# Pairing a strand and a helix with a CoA-binding protein

The target is a CoA-binding protein from Alphaproteobacteria, and the sequence used here may be one domain of it.

Target sequence: MTPRPLDRLLKPQTIAVFGGREARRVIEQCDRMGFAGEIWPVHPKLDEVLGRSCYRSVSDLPQAPDAAFV

The site poses a mixed chemical problem. One part is a strand, Ala67 to Val70, whose backbone can pair with a strand from a partner. Beside it runs a helix that mixes greasy residues (Val26, Cys30, Met33) with charged and polar ones (Arg21, Glu22, Arg25, Gln29, Arg32). Loops add more grease at Leu6, Leu9, Leu10 and Phe35, and a negative charge at Asp66. A binder must cover the greasy patches without stranding polar groups.

The starting design is an 89-residue minibinder. Its first strand pairs with the target's strand, and its third helix lies against the target's helix.

Starting design: SNFPGTFIFRGGSLEVSMKNGRPRVTLEAKDFSKEEKDALIELANAVMESKESVDEIMEKVLSKYSKKAAENIRGFKLILSIIKSLANQ

Backbone model:
């Protein structure tokens, strides 16, 4: 069967998060739930969020993320 | 303040906010059935208002929808949990 449009939301493998404090909260919740995918913080100035190196902008991401929080 | 934000995904977006002390939910979703959209909107509103766990909220809300729609929308548990955490700050 062809994957449904919702399958990536069921099990996103990559999540981009924007902002400093909000990104921290999203990462914390993902960790509590045992999210096994990659989380890509994006911030114009911070070097890292909770030990994860930040990208400067969306154009620097490895690929289009499965989901983004803005 | 601690307004939840917007989750963007390949086929749409789910924006959540608080206006006048009440949750506001906007869903743009290209490939969702009407039933799936209705269920997700109801869930997003409920997690912003209720003190119950996400699991309890999902069980109550999704029992009103078809088995197929409920199965598809259960995949939003992570996003709904994030919304609930941010909204209860």
């Amino acid at each position: 069967m062809t994957p449904r449009p919702l399958d990536r939301l069921l099990k996103p493998q990559t999540i981009a998060v924007f902002g400093g404090r909000e990104a921290r909260r999203v990462i914390e919740q993902c960790d509590r739930m045992g999210f096994a995918g990659e989380i890509w913080p994006v911030h114009p100035k911070l070097d890292e969020v909770l030990g994860r190196s930040c990208y400067r902008s969306v154009s620097d991401l490895p690929q289009a993320p499965d989901a983004a929080f803005v | 303040s601690n307004f939840p934000g917007t989750f963007i995904f390949r086929g749409g977006s789910l924006e959540v906010s608080m206006k006048n002390g009440r949750p506001r939910v906007t869903l743009e979703a290209k490939d969702f059935s009407k039933e799936e959209k209705d269920a997700l909107i109801e869930l997003a509103n409920a997690v912003m208002e209720s003190k119950e766990s996400v699991d309890e909220i999902m069980e109550k809300v999704l029992s009103k929808y078809s088995k197929k729609a409920a199965e598809n929308i259960r995949g939003f548990k992570l996003i709904l949990s994030i919304i609930k955490s941010l909204a209860n700050q």

The structures and binding effects described here are computed, not measured; they are plausible, but remain predictions. Each step tests one swap on the working design, which changes only when a swap is carried forward.

## First helix and first strand

Step 1 is E36D, on the binder's first helix. It is predicted to bind more weakly, so Glu36 stays. Both side chains only graze the target's Leu6. Asp keeps the negative charge but is one carbon shorter, and the contacts themselves do not explain the loss.

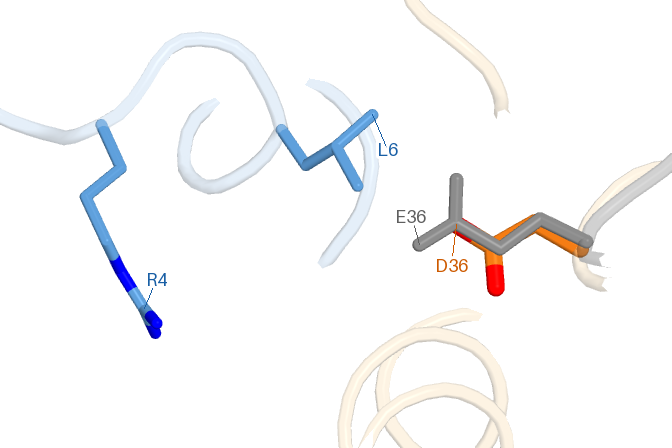
Close-up of E36D beside the target's Arg4 and Leu6, with the old side chain gray, the new one orange and the target blue. Throughout, dashed lines are the polar contacts of just the one model drawn; the discussion ignores those that don't recur across predictions.

Step 2 is G5F, at the start of the binder's first strand. Predicted affinity increases, and Phe5 joins the working design. Gly5 has no side chain and lies at the margin of the target's Phe69 and Val70; Phe5 makes only slight contact with Val70. Elsewhere, the binder's Leu86 gains contact with the target's Glu22, while Ser81 loses its contact with Gln29. A likely reason for the gain is that a large greasy ring suits this greasy edge better than a bare backbone.

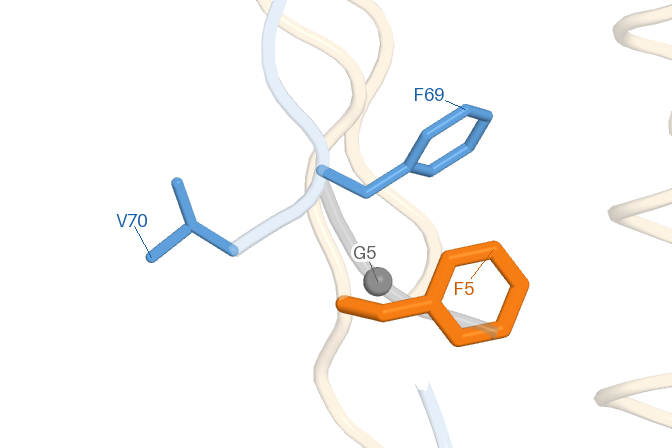
Close-up of G5F near the target's Phe69 and Val70.

## Start of the third helix

Step 3 is E71A, near the start of the binder's third helix. Predicted affinity is essentially unchanged, and Glu71 is kept. Neither side chain has a lasting contact with the target, so losing the charge here probably costs little because nothing on the target is using it.

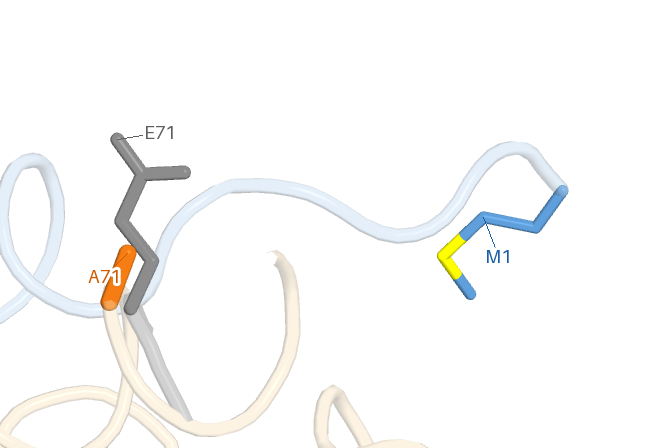
Close-up of E71A, with the target's Met1 drawn.

Step 4 is N72D, one residue along. This swap is predicted to leave binding about as it was, and the working design keeps Asn72. Asn72 hydrogen-bonds to the target's Arg4; Asp72 forms a salt bridge with that arginine and also touches Leu6. The binder's Leu78 gains contact with Phe35. Opposite charges suit each other, but here one polar partnership seems simply to replace another.

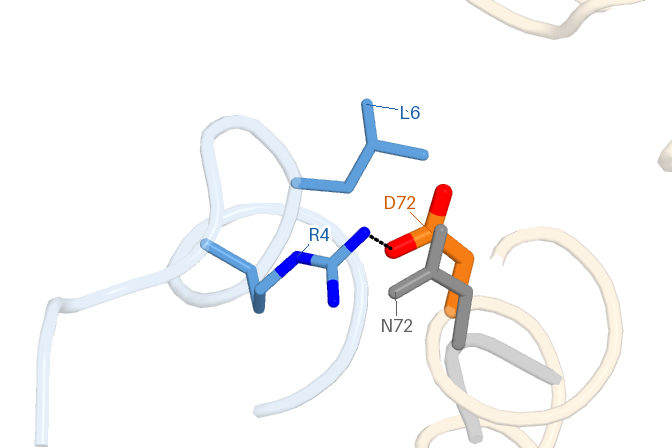
Close-up of N72D beside the target's Arg4 and Leu6.

## Middle of the first strand and the loop after it

Step 5 is F9Y, toward the end of the binder's first strand. It is predicted to destabilize the complex strongly, and Phe9 remains. Phe9 sits lightly against the target's Asp66, and Tyr9 does the same while also brushing Ala67. The contacts hardly differ, so they do not account for so large a drop. Tyr does add a polar hydroxyl to the ring, which may be poorly accommodated here.

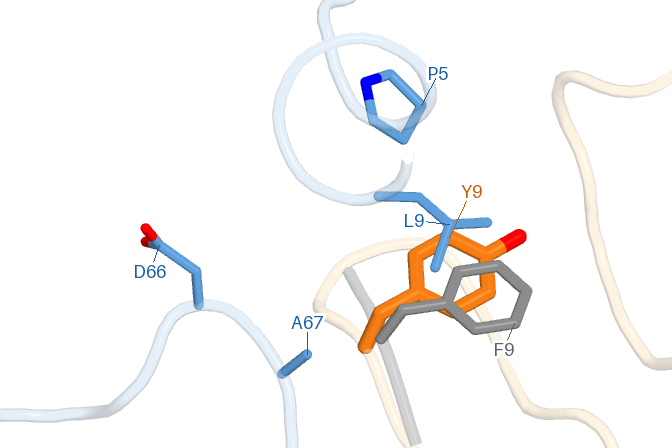
Close-up of F9Y among the target's Pro5, Leu9, Asp66 and Ala67.

Step 6 is R10K, in the loop just after that strand. Predicted affinity holds steady, and Arg10 stays. Arg10 lies against the target's Leu9 and forms a salt bridge with Asp66; Lys10 keeps the Leu9 contact but not the salt bridge. Leu78 again gains contact with Phe35. The lost salt bridge appears to contribute little overall, perhaps because both side chains keep a positive charge in the area.

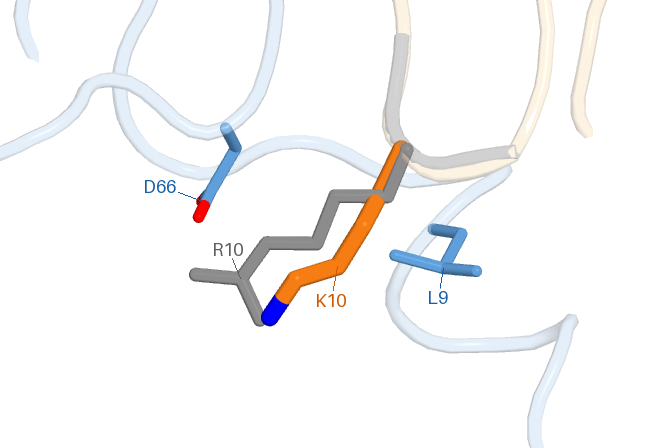
Close-up of R10K beside the target's Leu9 and Asp66.

Step 7 is I8F, back in the middle of the strand. The complex is predicted to be about as stable as before, and Ile8 is retained. The backbone hydrogen bond between residue 8 and the target's Ala68 survives the swap. Phe8 adds contact with Val70, and Leu78 gains Phe35. Since the backbone pairing does not depend on the side chain, either greasy residue plausibly serves.

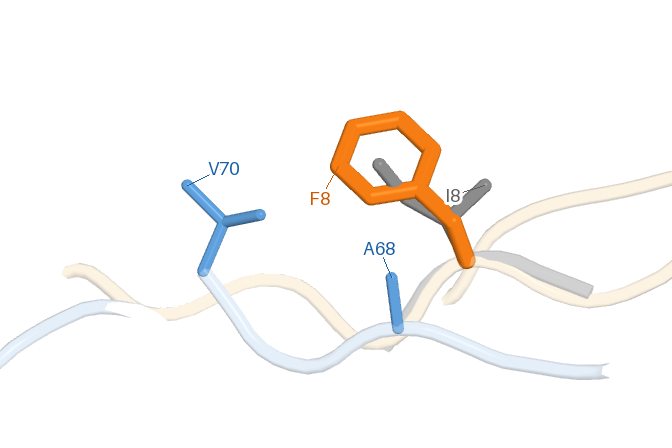
Close-up of I8F next to the target's Ala68 and Val70.

## Face of the third helix

Step 8 is L86I, near the end of the binder's third helix. It makes no clear difference to predicted affinity, and Leu86 is kept. Leu86 lies against the target's Glu22 and Arg25, and Ile86 holds only Arg25. The two side chains have the same size and greasiness, which may be why the thinner contact costs little.

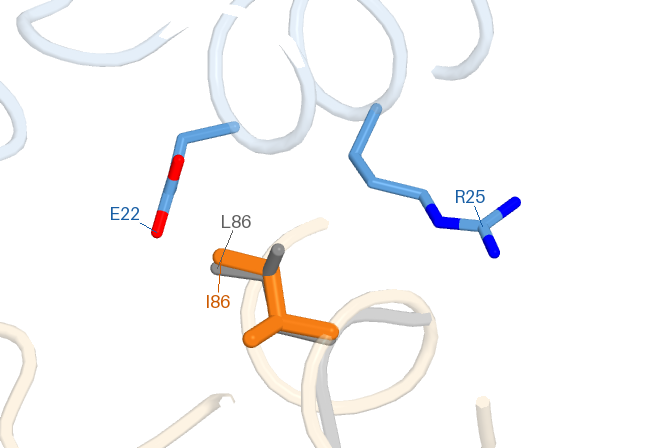
Close-up of L86I against the target's Glu22 and Arg25.

Step 9 is L78I, two turns earlier on the same helix. Predicted affinity decreases, and Leu78 stays. Leu78 sits against the target's Cys30 and Met33; Ile78 keeps Met33 and reaches Phe35 but gives up Cys30. Around it, Ser81 gains contact with Gln29 and Met33, while Ser85 loses Gln29 and Leu86 loses Glu22. Ile is as greasy as Leu but branches closer to the backbone, so the likelier problem is shape rather than polarity.

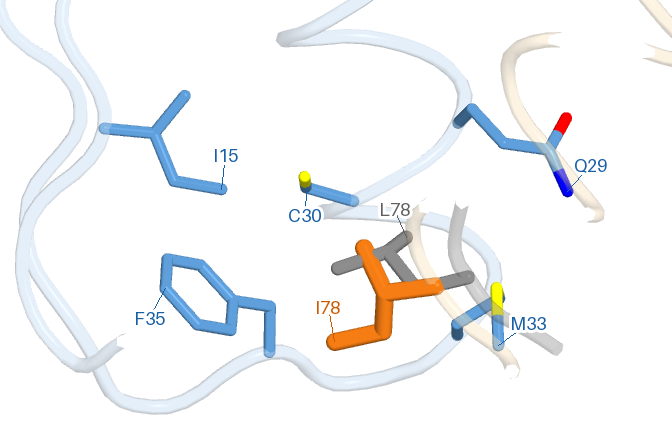
Close-up of L78I with the target's Ile15, Gln29, Cys30, Met33 and Phe35.

Step 10 is S81Q, on the helix between those two positions. Binding is predicted to be much the same, and Ser81 remains. Ser81 only skims the target's Gln29, whereas the longer Gln81 rests on both Gln29 and Met33. The extra reach brings more contact but no clear predicted benefit, perhaps because a long, flexible side chain must be held still to make it.

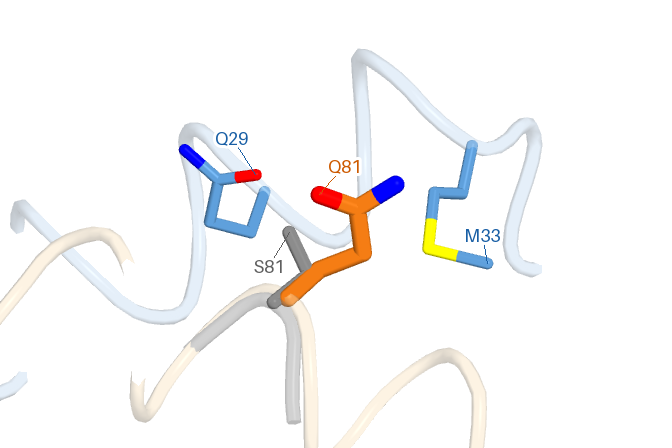
Close-up of S81Q beside the target's Gln29 and Met33.

## Second strand and start of the first

Step 11 is V16A, on the binder's second strand. It is predicted to stabilize the complex, and Ala16 enters the working design alongside Phe5. Neither Val16 nor Ala16 has a lasting contact with the target. The one recorded change at the interface is that Leu78 gains contact with Phe35, which also happens in swaps that bring no benefit. The contacts therefore leave the gain unexplained; an indirect effect of the smaller side chain within the binder is possible.

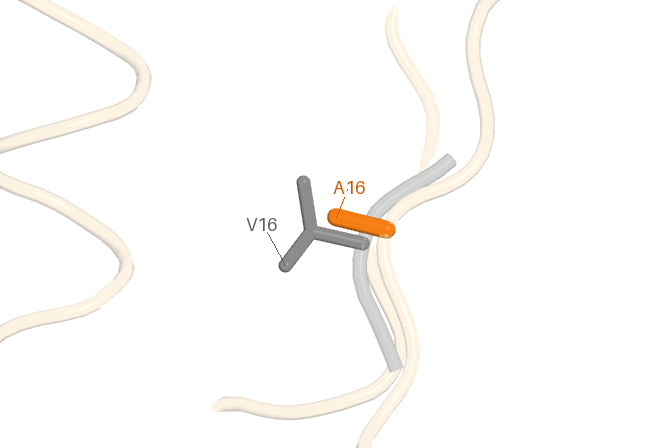
Close-up of V16A, where no target residue is close enough to be drawn.

Step 12 is F5L, at the strand position now held by Phe. The swap is predicted to weaken binding greatly, and Phe5 stays. Phe5 makes light contact with the target's Val70, while Leu5 leans on Phe69. Farther away, Ser81 trades its hydrogen bond to Gln29 for looser contact with Gln29 and Met33, and Leu86 loses Glu22 and Phe69. Leu is greasy too, so grease alone does not seem to be enough; the larger aromatic ring probably matters.

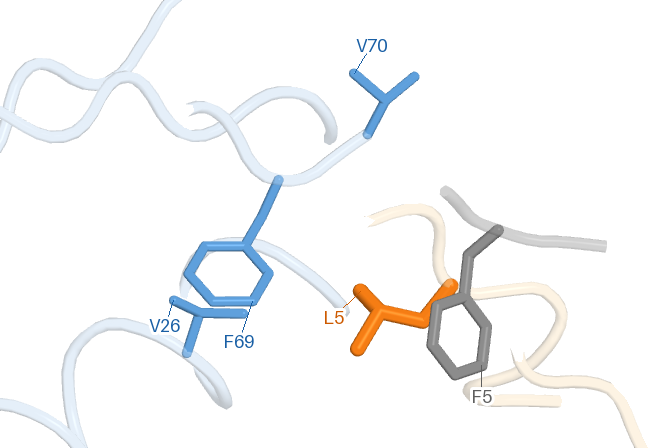
Close-up of F5L near the target's Val26, Phe69 and Val70.

## Helix and strand together

Step 13 is K77W, on the third helix. Predicted affinity is far lower, and Lys77 is kept. Both side chains lie against the target's Met33, but with Trp77 the nearby Ser81 loses its hydrogen bond to Gln29. Trp is bulkier and lacks the positive charge of Lys, so crowding is one plausible cause.

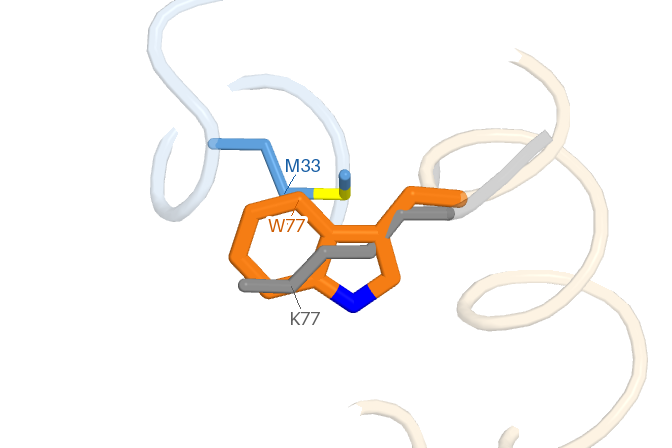
Close-up of K77W against the target's Met33.

Step 14 is F7A, in the first strand. The complex is predicted to bind more weakly, so Phe7 remains. Phe7 covers the target's Ala67 and Phe69; Ala7 touches only Phe69. Asn2 gains a hydrogen bond to Arg25 and Phe5 gains contact with Phe69, but Ser81 exchanges its hydrogen bond to Gln29 for plain contact, and Leu86 loses Glu22 and Phe69. The simplest reading is that Ala is too small to replace the greasy surface of the ring.

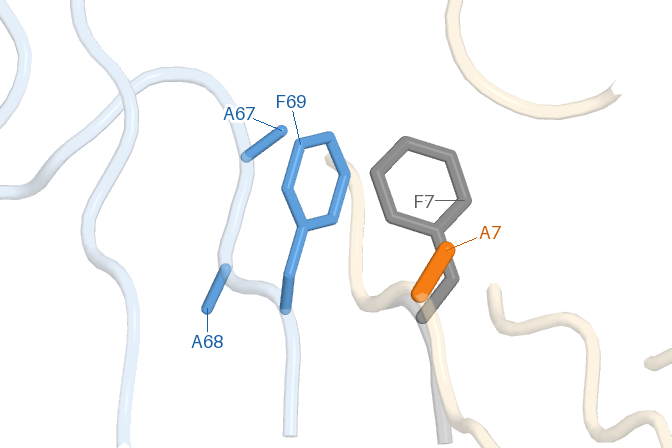
Close-up of F7A with the target's Ala67, Ala68 and Phe69.

Step 15 is I82Q, in the middle of the helix's contact face. It is predicted to be strongly destabilizing, and Ile82 is retained. Ile82 nestles against the target's Val26, Gln29 and Phe69. Gln82 hydrogen-bonds to Gln29 and still touches Phe69, but leaves Val26. Phe5 gains Phe69, Phe7 gains Ala68 and Arg10 gains a salt bridge with Asp66, while Leu78 loses Phe35, and Ser81 and Ser85 lose their contacts with Gln29. A polar side chain in a largely greasy spot is the probable cost, which one new hydrogen bond does not repay.

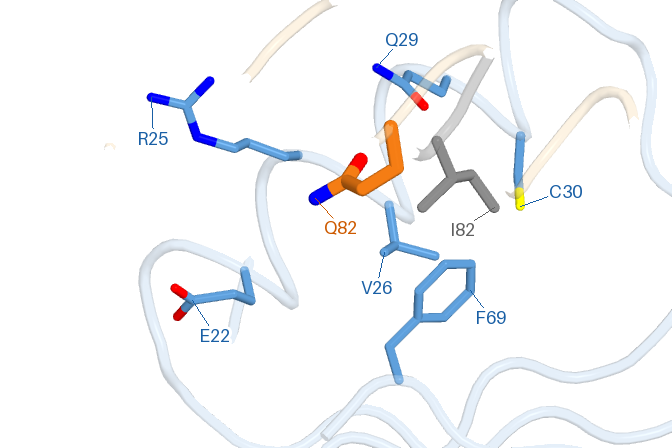
Close-up of I82Q among the target's Glu22, Arg25, Val26, Gln29, Cys30 and Phe69.

Step 16 is F76E, on the third helix beside Lys77. Predicted affinity is higher, and Glu76 is carried forward. Phe76 rests on the target's Leu10, and Glu76 on the neighboring Leu9. At the far end of the helix, Asn2 gains contact with Arg21, and the backbones of Leu86 and Asn88 gain hydrogen bonds to that arginine; Ile79 loses Phe69. Trading grease for charge beside leucines is not an obvious improvement, and the local contacts do not explain it. The new bonds at Arg21 may contribute.

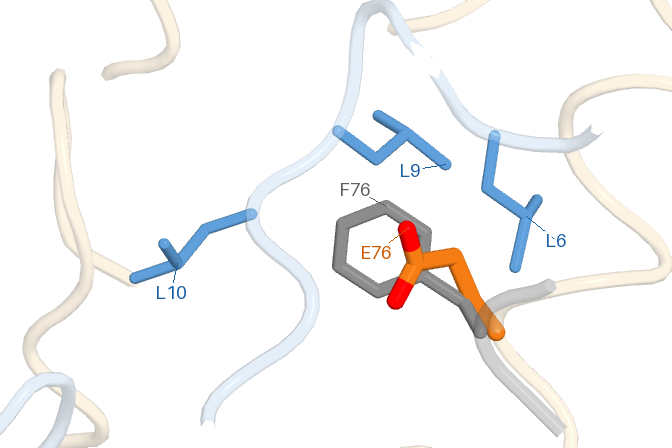
Close-up of F76E near the target's Leu6, Leu9 and Leu10.

## The finished interface

The best design overall carries G5F/V16A/F76E and is predicted to bind far more tightly than the starting design. Its modelled interface is confident, though whether it binds in reality is unknown.

Final design: SNFPFTFIFRGGSLEASMKNGRPRVTLEAKDFSKEEKDALIELANAVMESKESVDEIMEKVLSKYSKKAAENIRGEKLILSIIKSLANQ

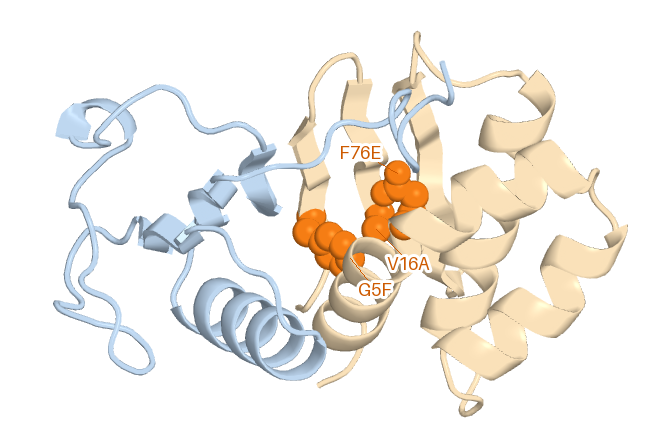
The whole final complex, with the target pale blue, the binder pale orange and the side chains that differ from the start shown as orange spheres.

## What this target wants from a binder

The predictions favor a binder that does two jobs at once: pairing with the target's strand and laying a greasy helix face along its helix.

On the strand, the backbones of Thr6 and Ile8 bond to the target's Val70 and Ala68. Position 8 accepts Ile or Phe. Positions 5, 7 and 9 favor Phe: Gly and Leu fare worse at 5, Ala at 7 and Tyr at 9.

On the helix, position 82 wants a greasy side chain such as Ile against Val26 and Phe69, not Gln. Position 78 favors Leu over Ile, while position 86 tolerates both. Position 77 favors Lys over the bulky Trp, and position 81 works with Ser or Gln. At the helix's end, the backbones of Ser85, Leu86, Asn88 and Gln89 bond to the target's Arg21 and Arg25, an arrangement worth preserving.

Some preferences come without a clear reason: Glu over Phe at 76, Ala over Val at 16 and Glu over Asp at 36. Positions 10, 71 and 72 tolerate the single swaps tried, so they offer room for other needs.

The main things to avoid are polar groups added to greasy contacts, shrunken aromatics on the strand and oversized side chains at position 77. New contacts alone are a poor guide, since several swaps gain them with no predicted benefit. Each preference rests on only one or two swaps, so it is a starting point rather than a rule.